Mutating a minibinder against a WGR domain-containing protein

The target is a WGR domain-containing protein from Gammaproteobacteria.

Target sequence: MIVRWENEHDYYLAHLHQDMFGDWVLTRVWGQIGTQFGGIKHTLVSSLDEASILLDDIRHIQESRGMHKVLEADALESLPEPVRAQLQRELPF

Starting binder sequence: MEELFDELIKKAEELMKEAEKLADDEMAKIVAEEKVKYRKITKILREIIKTSGDKKLKKLANDMMILIVANFKYFIEYLRKRKKKKQ

Predicted structure:
């Protein structure tokens, strides 16, 4: 699951994924649009319920900053079917 | 968009080299497998960036590359902590 918020200058990404050990991780990345990231934070989550609470908190914060959601995707499901099938065979992410 | 993608590729390559240096025997196979997966994934993402007319898909591909770099940084921190424990 990938969510992106933007305003005119900044972006904020949230990615819920499993790491190489199968643990759930919420990865947050932020920075200025068109640049590399300014910051990264990884949070191990003990459950998907905890992840949902964190994602809801992030949404409230980004909305209070005047950011708007521009993307919400399960990363694989948002891709065209031929590309999705290819990535599904190869992605650990 | 392509300039940022190329910068992210360079960063990911640097992090992958560091992971190879930090990996012990037990982790070496995992690092090698991640390298193979990374190269296959980045070929697909670059093709999307170069050839797709879909701006939404290009943004997703670029965001996926940003997240690949972030995940390598996470993995590097794990390997560093692991190496300190074995000192």
């Amino acid at each position: 699951m990938i969510v992106r918020w933007e305003n005119e200058h900044d972006y904020y990404l949230a990615h819920l994924h499993q790491d190489m050990f199968g643990d759930w991780v919420l990865t947050r990345v932020w920075g200025q649009i068109g640049t590399q990231f300014g910051g990264i934070k990884h949070t191990l989550v003990s459950s998907l319920d905890e992840a949902s609470i964190l994602l809801d908190d992030i949404r409230h914060i980004q909305e209070s900053r005047g950011m708007h959601k521009v993307l919400e995707a399960d990363a694989l499901e948002s891709l065209p079917e031929p590309v999705r099938a290819q990535l599904q065979r190869e992605l650990p992410f | 968009m392509e300039e940022l993608f190329d910068e992210l590729i360079k960063k990911a390559e640097e992090l992958m080299k560091e992971a190879e240096k930090l990996a012990d025997d037990e982790m070496a196979k995992i690092v090698a497998e991640e390298k193979v997966k990374y190269r296959k994934i980045t070929k697909i993402l670059r093709e999307i960036i170069k050839t797709s007319g879909d701006k939404k898909l290009k943004k997703l591909a670029n965001d996926m590359m940003i997240l690949i770099v972030a995940n390598f940084k996470y993995f590097i921190e794990y390997l560093r902590k692991r190496k300190k424990k074995k000192q």

All structures and outcomes here are computed, and none has been confirmed by experiment.

What does I48->F do in the binder's second helix? Prediction: binding is essentially unchanged. Isoleucine only grazes target V83, while the larger ring rests against target L79, P80 and V83. Binder L57 loses its contact with target L79, however, so the gain may amount to a trade. The starting design remains the current lead.

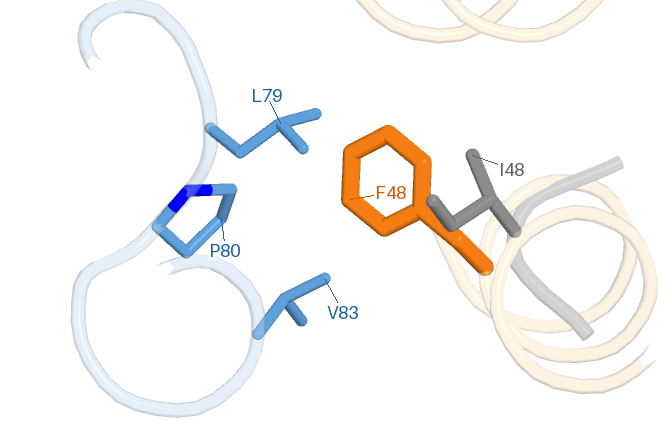
I48->F beside target L79, P80 and V83, with the old side chain in gray, the new one in orange and target residues in blue. The close-ups each come from a single predicted structure, whose polar contacts are dashed; the text counts only contacts that most of the models share.

How does K40->H fare, earlier in the same helix? Prediction: affinity is expected to stay level. Lysine lies against target E90, and histidine keeps that contact while adding a hydrogen bond to it. Exchanging one polar partner for another seems to offer little here, and the mutation is dropped.

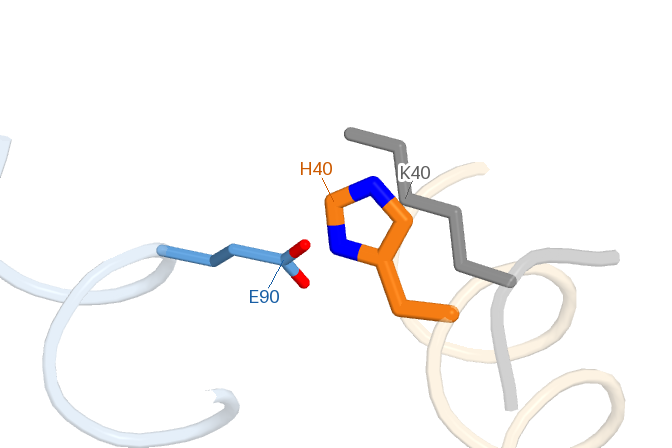
K40->H next to target E90.

What happens with Y74->Q in the binder's third helix? Prediction: this mutation is expected to reduce affinity. Tyrosine hydrogen bonds to target D19 and lies across target D19, V25 and H42. Glutamine retains only H42, with which it forms a hydrogen bond, and binder N71 loses its bond to target H17. The smaller side chain probably cannot span the patch, and the current lead keeps Y74.

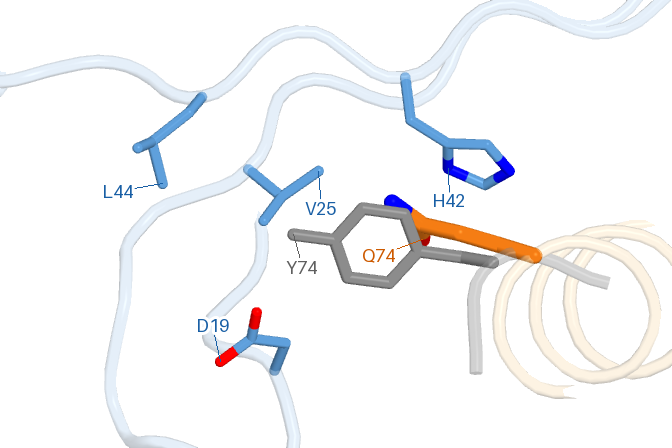
Y74->Q with target D19, V25, H42 and L44.

What about K40->V? Prediction: valine is predicted to improve binding. Where lysine touches only target E90, valine meets target L91 as well. Elsewhere, binder L60 picks up target A73 and binder M64 picks up target L76. A compact nonpolar side chain plausibly suits the leucine on this target helix better than a charged one does. This design becomes the current lead.

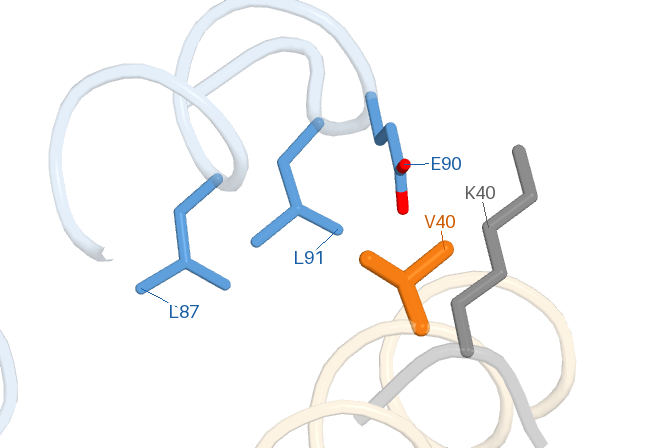
K40->V near target L87, E90 and L91.

One helical turn along, what does I44->S do? Prediction: it is expected to impair binding. Isoleucine sits against target Q86 and L87, whereas serine merely brushes target V83. The contacts just gained by binder L60 and M64 also disappear. A small polar group is likely a poor match for this largely hydrophobic surface, and the mutation is set aside.

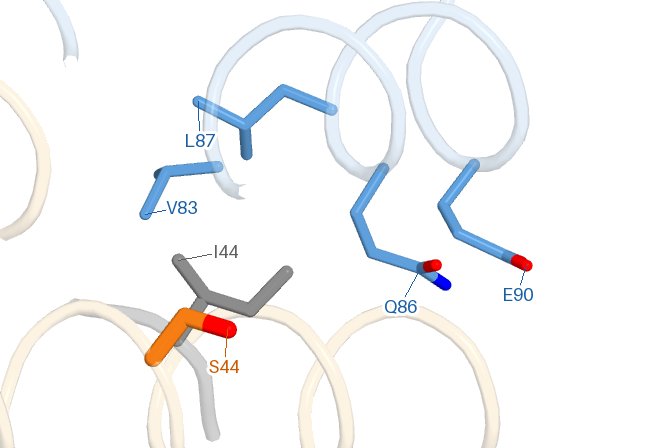
I44->S facing target V83, Q86, L87 and E90.

Does E77->V in the third helix make a difference? Prediction: binding holds steady. Glutamate makes only glancing contact with target H42, and valine has no consistent partner on the target. The position appears too peripheral for this swap to count, so the current lead stands.

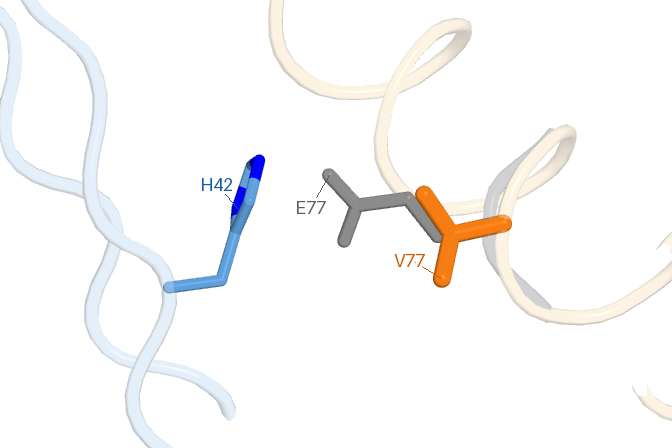
E77->V near target H42.

How does I44->V compare with the current lead? Prediction: the expected affinity is about the same. Valine keeps the contact with target L87 and exchanges target Q86 for V83. Set beside the serine trial, this suggests that the position tolerates a shorter side chain that stays nonpolar. The mutation is not carried forward.

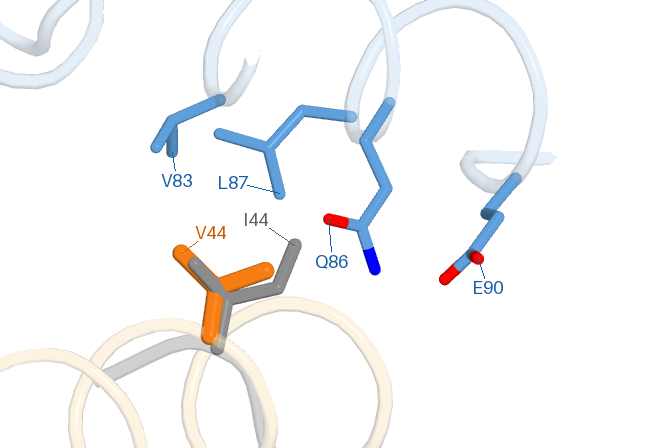
I44->V with target V83, Q86, L87 and E90.

What comes of L67->I + Y74->E, both in the third helix? Prediction: the pair is predicted to impair binding. At binder position 67, isoleucine keeps target L13 and H15 but loses target I2. At position 74, glutamate keeps target H42 but loses target D19 and V25. Its negative charge may be unwelcome near D19, although this trial cannot divide the blame. Neither mutation is kept.

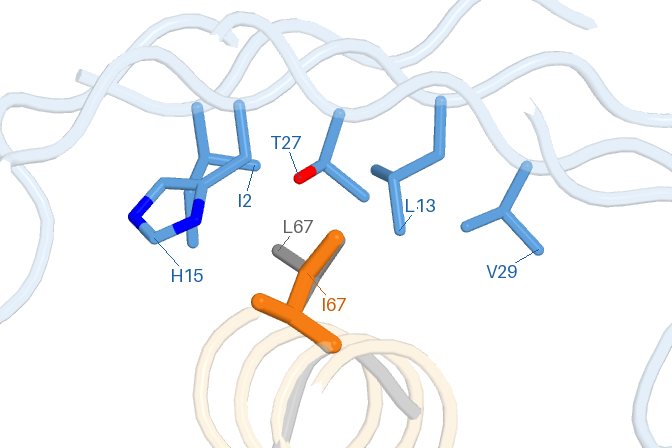
L67->I among target I2, L13, H15, T27 and V29.

What does K59->L do, earlier in the third helix? Prediction: it is expected to enhance affinity. Lysine has no lasting target contact, but leucine settles against target R4, and binder I66 gains target Y11. Leucine may be covering the hydrocarbon part of the arginine while removing a like charge from its neighborhood. The current lead now carries K40->V + K59->L.

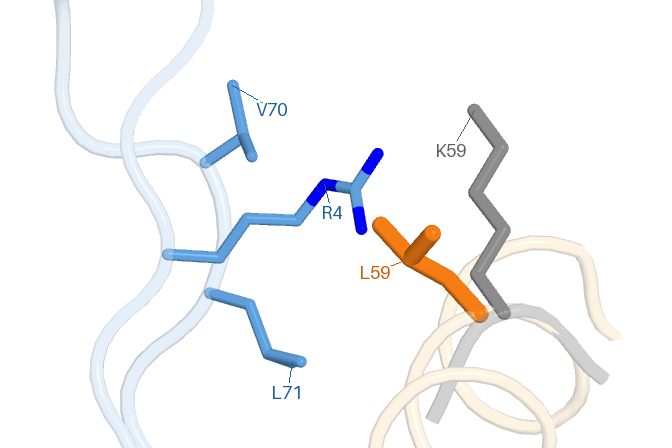
K59->L beside target R4, V70 and L71.

What is the effect of I44->A + N71->Y? Prediction: together they are predicted to improve binding. In the third helix, binder N71 hydrogen bonds to target H17. Tyrosine instead spreads over target H17, D19 and M20 and bonds to the M20 backbone, while binder E34 and Y74 also gain contact with that methionine. Alanine at position 44 keeps target L87 but gives up target Q86. The tyrosine's reach is a tempting explanation, but neither mutation is tested alone. Both join the current lead.

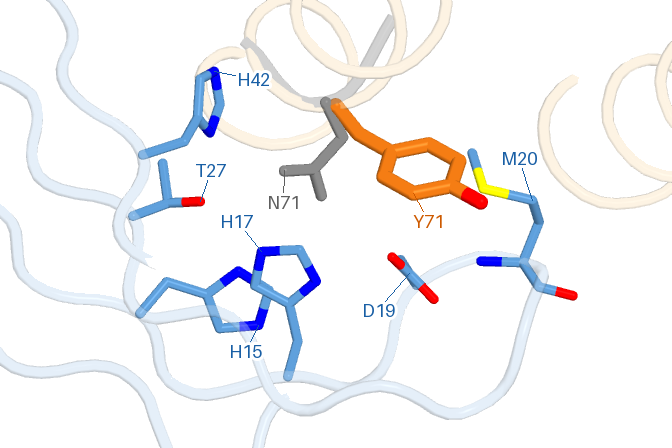
N71->Y with target H15, H17, D19 and M20.

How does V40->I + A44->V play out in the second helix? Prediction: no real change in affinity is expected. Isoleucine touches target E90 and L91, just as valine does at position 40, and the new valine at position 44 adds target Q86 to L87. Binder K43 gains a salt bridge to target E90, while binder K37 loses target L91. The extra bulk seems to bring no net benefit, and the current lead is unchanged.

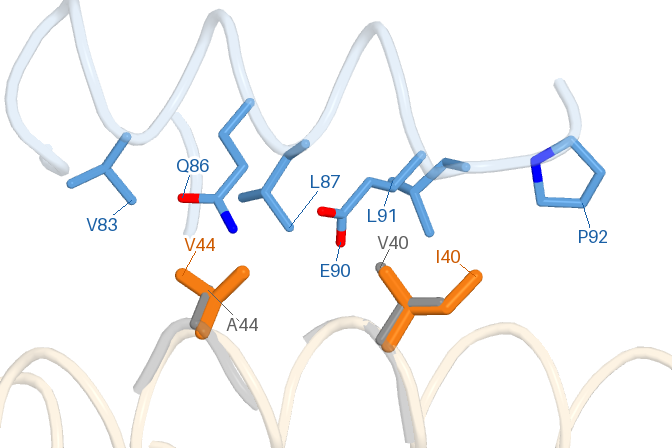
V40->I + A44->V along target Q86, L87, E90 and L91.

What about I30->K + Y74->E? Prediction: this pair is expected to reduce affinity sharply. In the second helix, lysine preserves the contact of binder I30 with target M20 and adds a hydrogen bond to its backbone. Glutamate holds only target H42, losing target D19, M20 and V25, and binder Y71 also lets go of D19 and M20. Those losses point toward Y74->E, though the lysine could contribute. Both mutations are discarded.

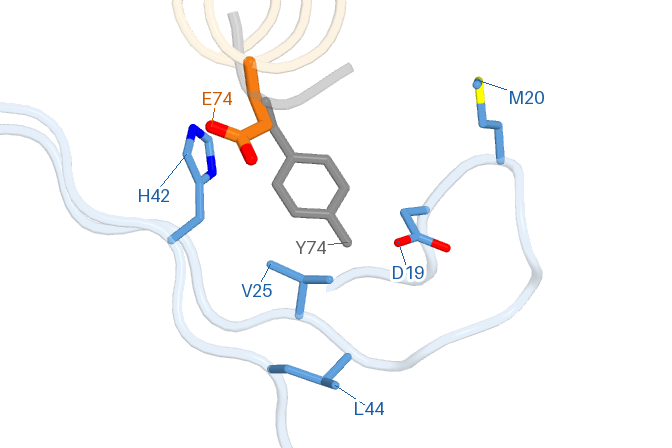
Y74->E facing target D19, M20, V25 and H42.

Does L4->H in the binder's first helix matter? Prediction: binding is largely unaffected. Leucine leans on T35 and Q36 in a target loop, while histidine only skims target G34. Giving up these contacts at no apparent cost suggests that they contribute little. The current lead retains L4.

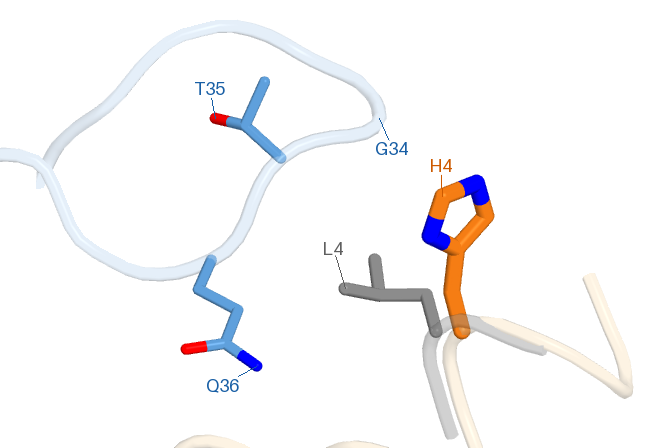
L4->H beside target G34, T35 and Q36.

What happens with K37->R + V40->K in the second helix? Prediction: the combination is predicted to impair binding. Binder K37 lies against target L91 and F93, and arginine trades both for a hydrogen bond to the backbone of target E90. Lysine at position 40 forms a salt bridge with E90 but loses valine's contact with L91. The new polar interactions apparently fail to repay the lost hydrophobic contact, and the pair is left behind.

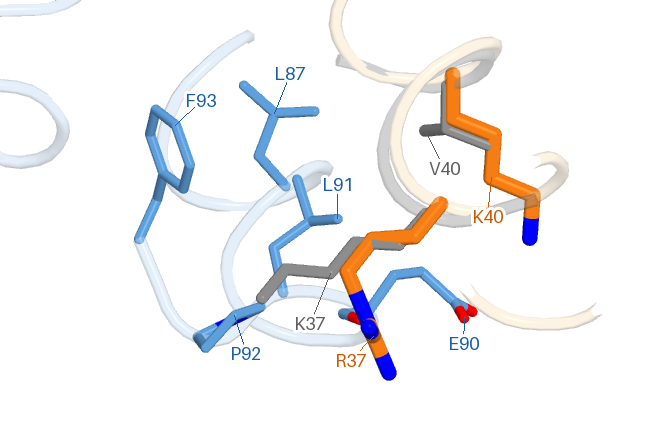
K37->R + V40->K near target E90, L91, P92 and F93.

How does Y74->I fare? Prediction: it is expected to reduce affinity by a wide margin. Isoleucine touches target I40 and H42, but tyrosine's hydrogen bond to target D19 is gone, along with its contacts to D19, M20 and V25. Binder M27 and E34 also lose target F21 and M20, respectively. Hydrophobicity alone seems unable to replace a long ring with a polar tip, so Y74 stays.

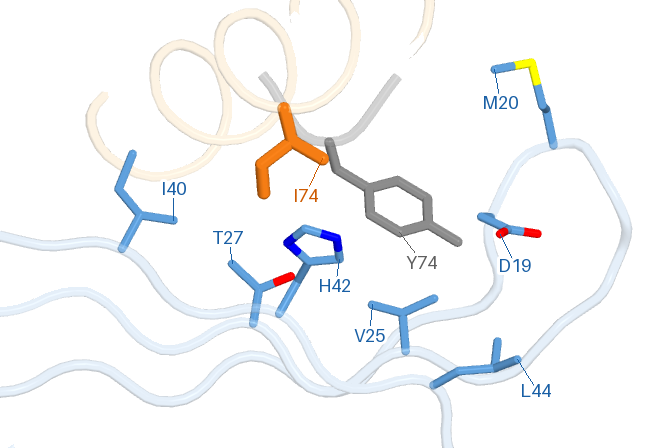
Y74->I with target D19, M20, V25, I40 and H42.

What does F75->M do at the neighboring binder position? Prediction: methionine is predicted to improve binding. Both side chains rest against target M20. Binder Y78 gains contact with that residue, while binder Y71 and Y74 no longer lie against it. A flexible side chain might fit more easily here, but the contacts do not clearly explain the result. The mutation enters the current lead.

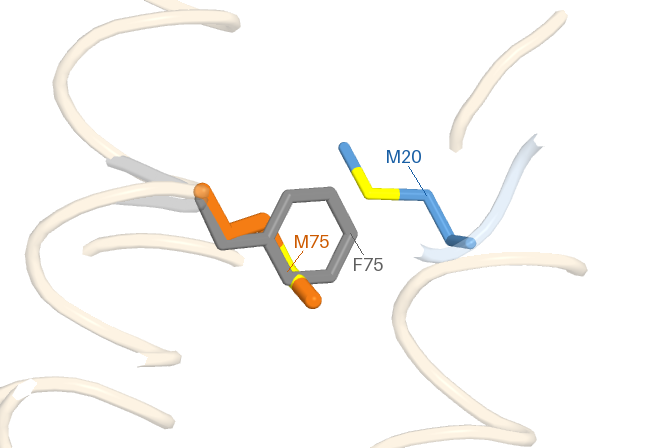
F75->M next to target M20.

The best design overall carries K40->V + I44->A + K59->L + N71->Y + F75->M, which together are predicted to improve binding greatly over the start.

Final binder sequence: MEELFDELIKKAEELMKEAEKLADDEMAKIVAEEKVKYRVITKALREIIKTSGDKKLKLLANDMMILIVAYFKYMIEYLRKRKKKKQ

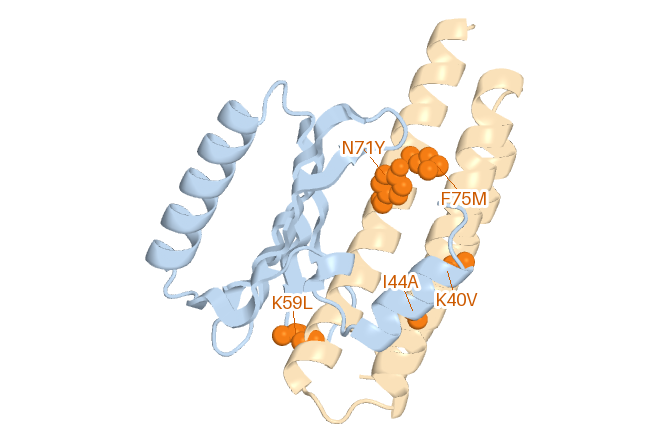
The final complex, with the target in pale blue, the binder in pale orange and side chains that differ from the start as orange spheres.

The predictions favor a binder whose third helix covers the target's strands and the loop containing M20. Binder Y74 has the strongest support: its ring meets target V25 and H42, it hydrogen bonds to target D19, and every design that replaces it fares worse. Nearby, the favored binder residues are methionine at position 75 and tyrosine at 71, the latter tested only alongside I44->A. Beside target R4, leucine is preferred to lysine at binder position 59. Binder D63 supplies a salt bridge to that arginine, though no trial tests its value.

On the second helix, the predictions favor modest nonpolar side chains facing target L87 and L91: valine or isoleucine at binder position 40, and alanine, valine or isoleucine at 44. They argue against serine at 44, against glutamine, glutamate or isoleucine at 74, and against sacrificing contact with target L91 for polar bonds to target E90. The mutations tried at binder positions 4, 48 and 77 make little predicted difference.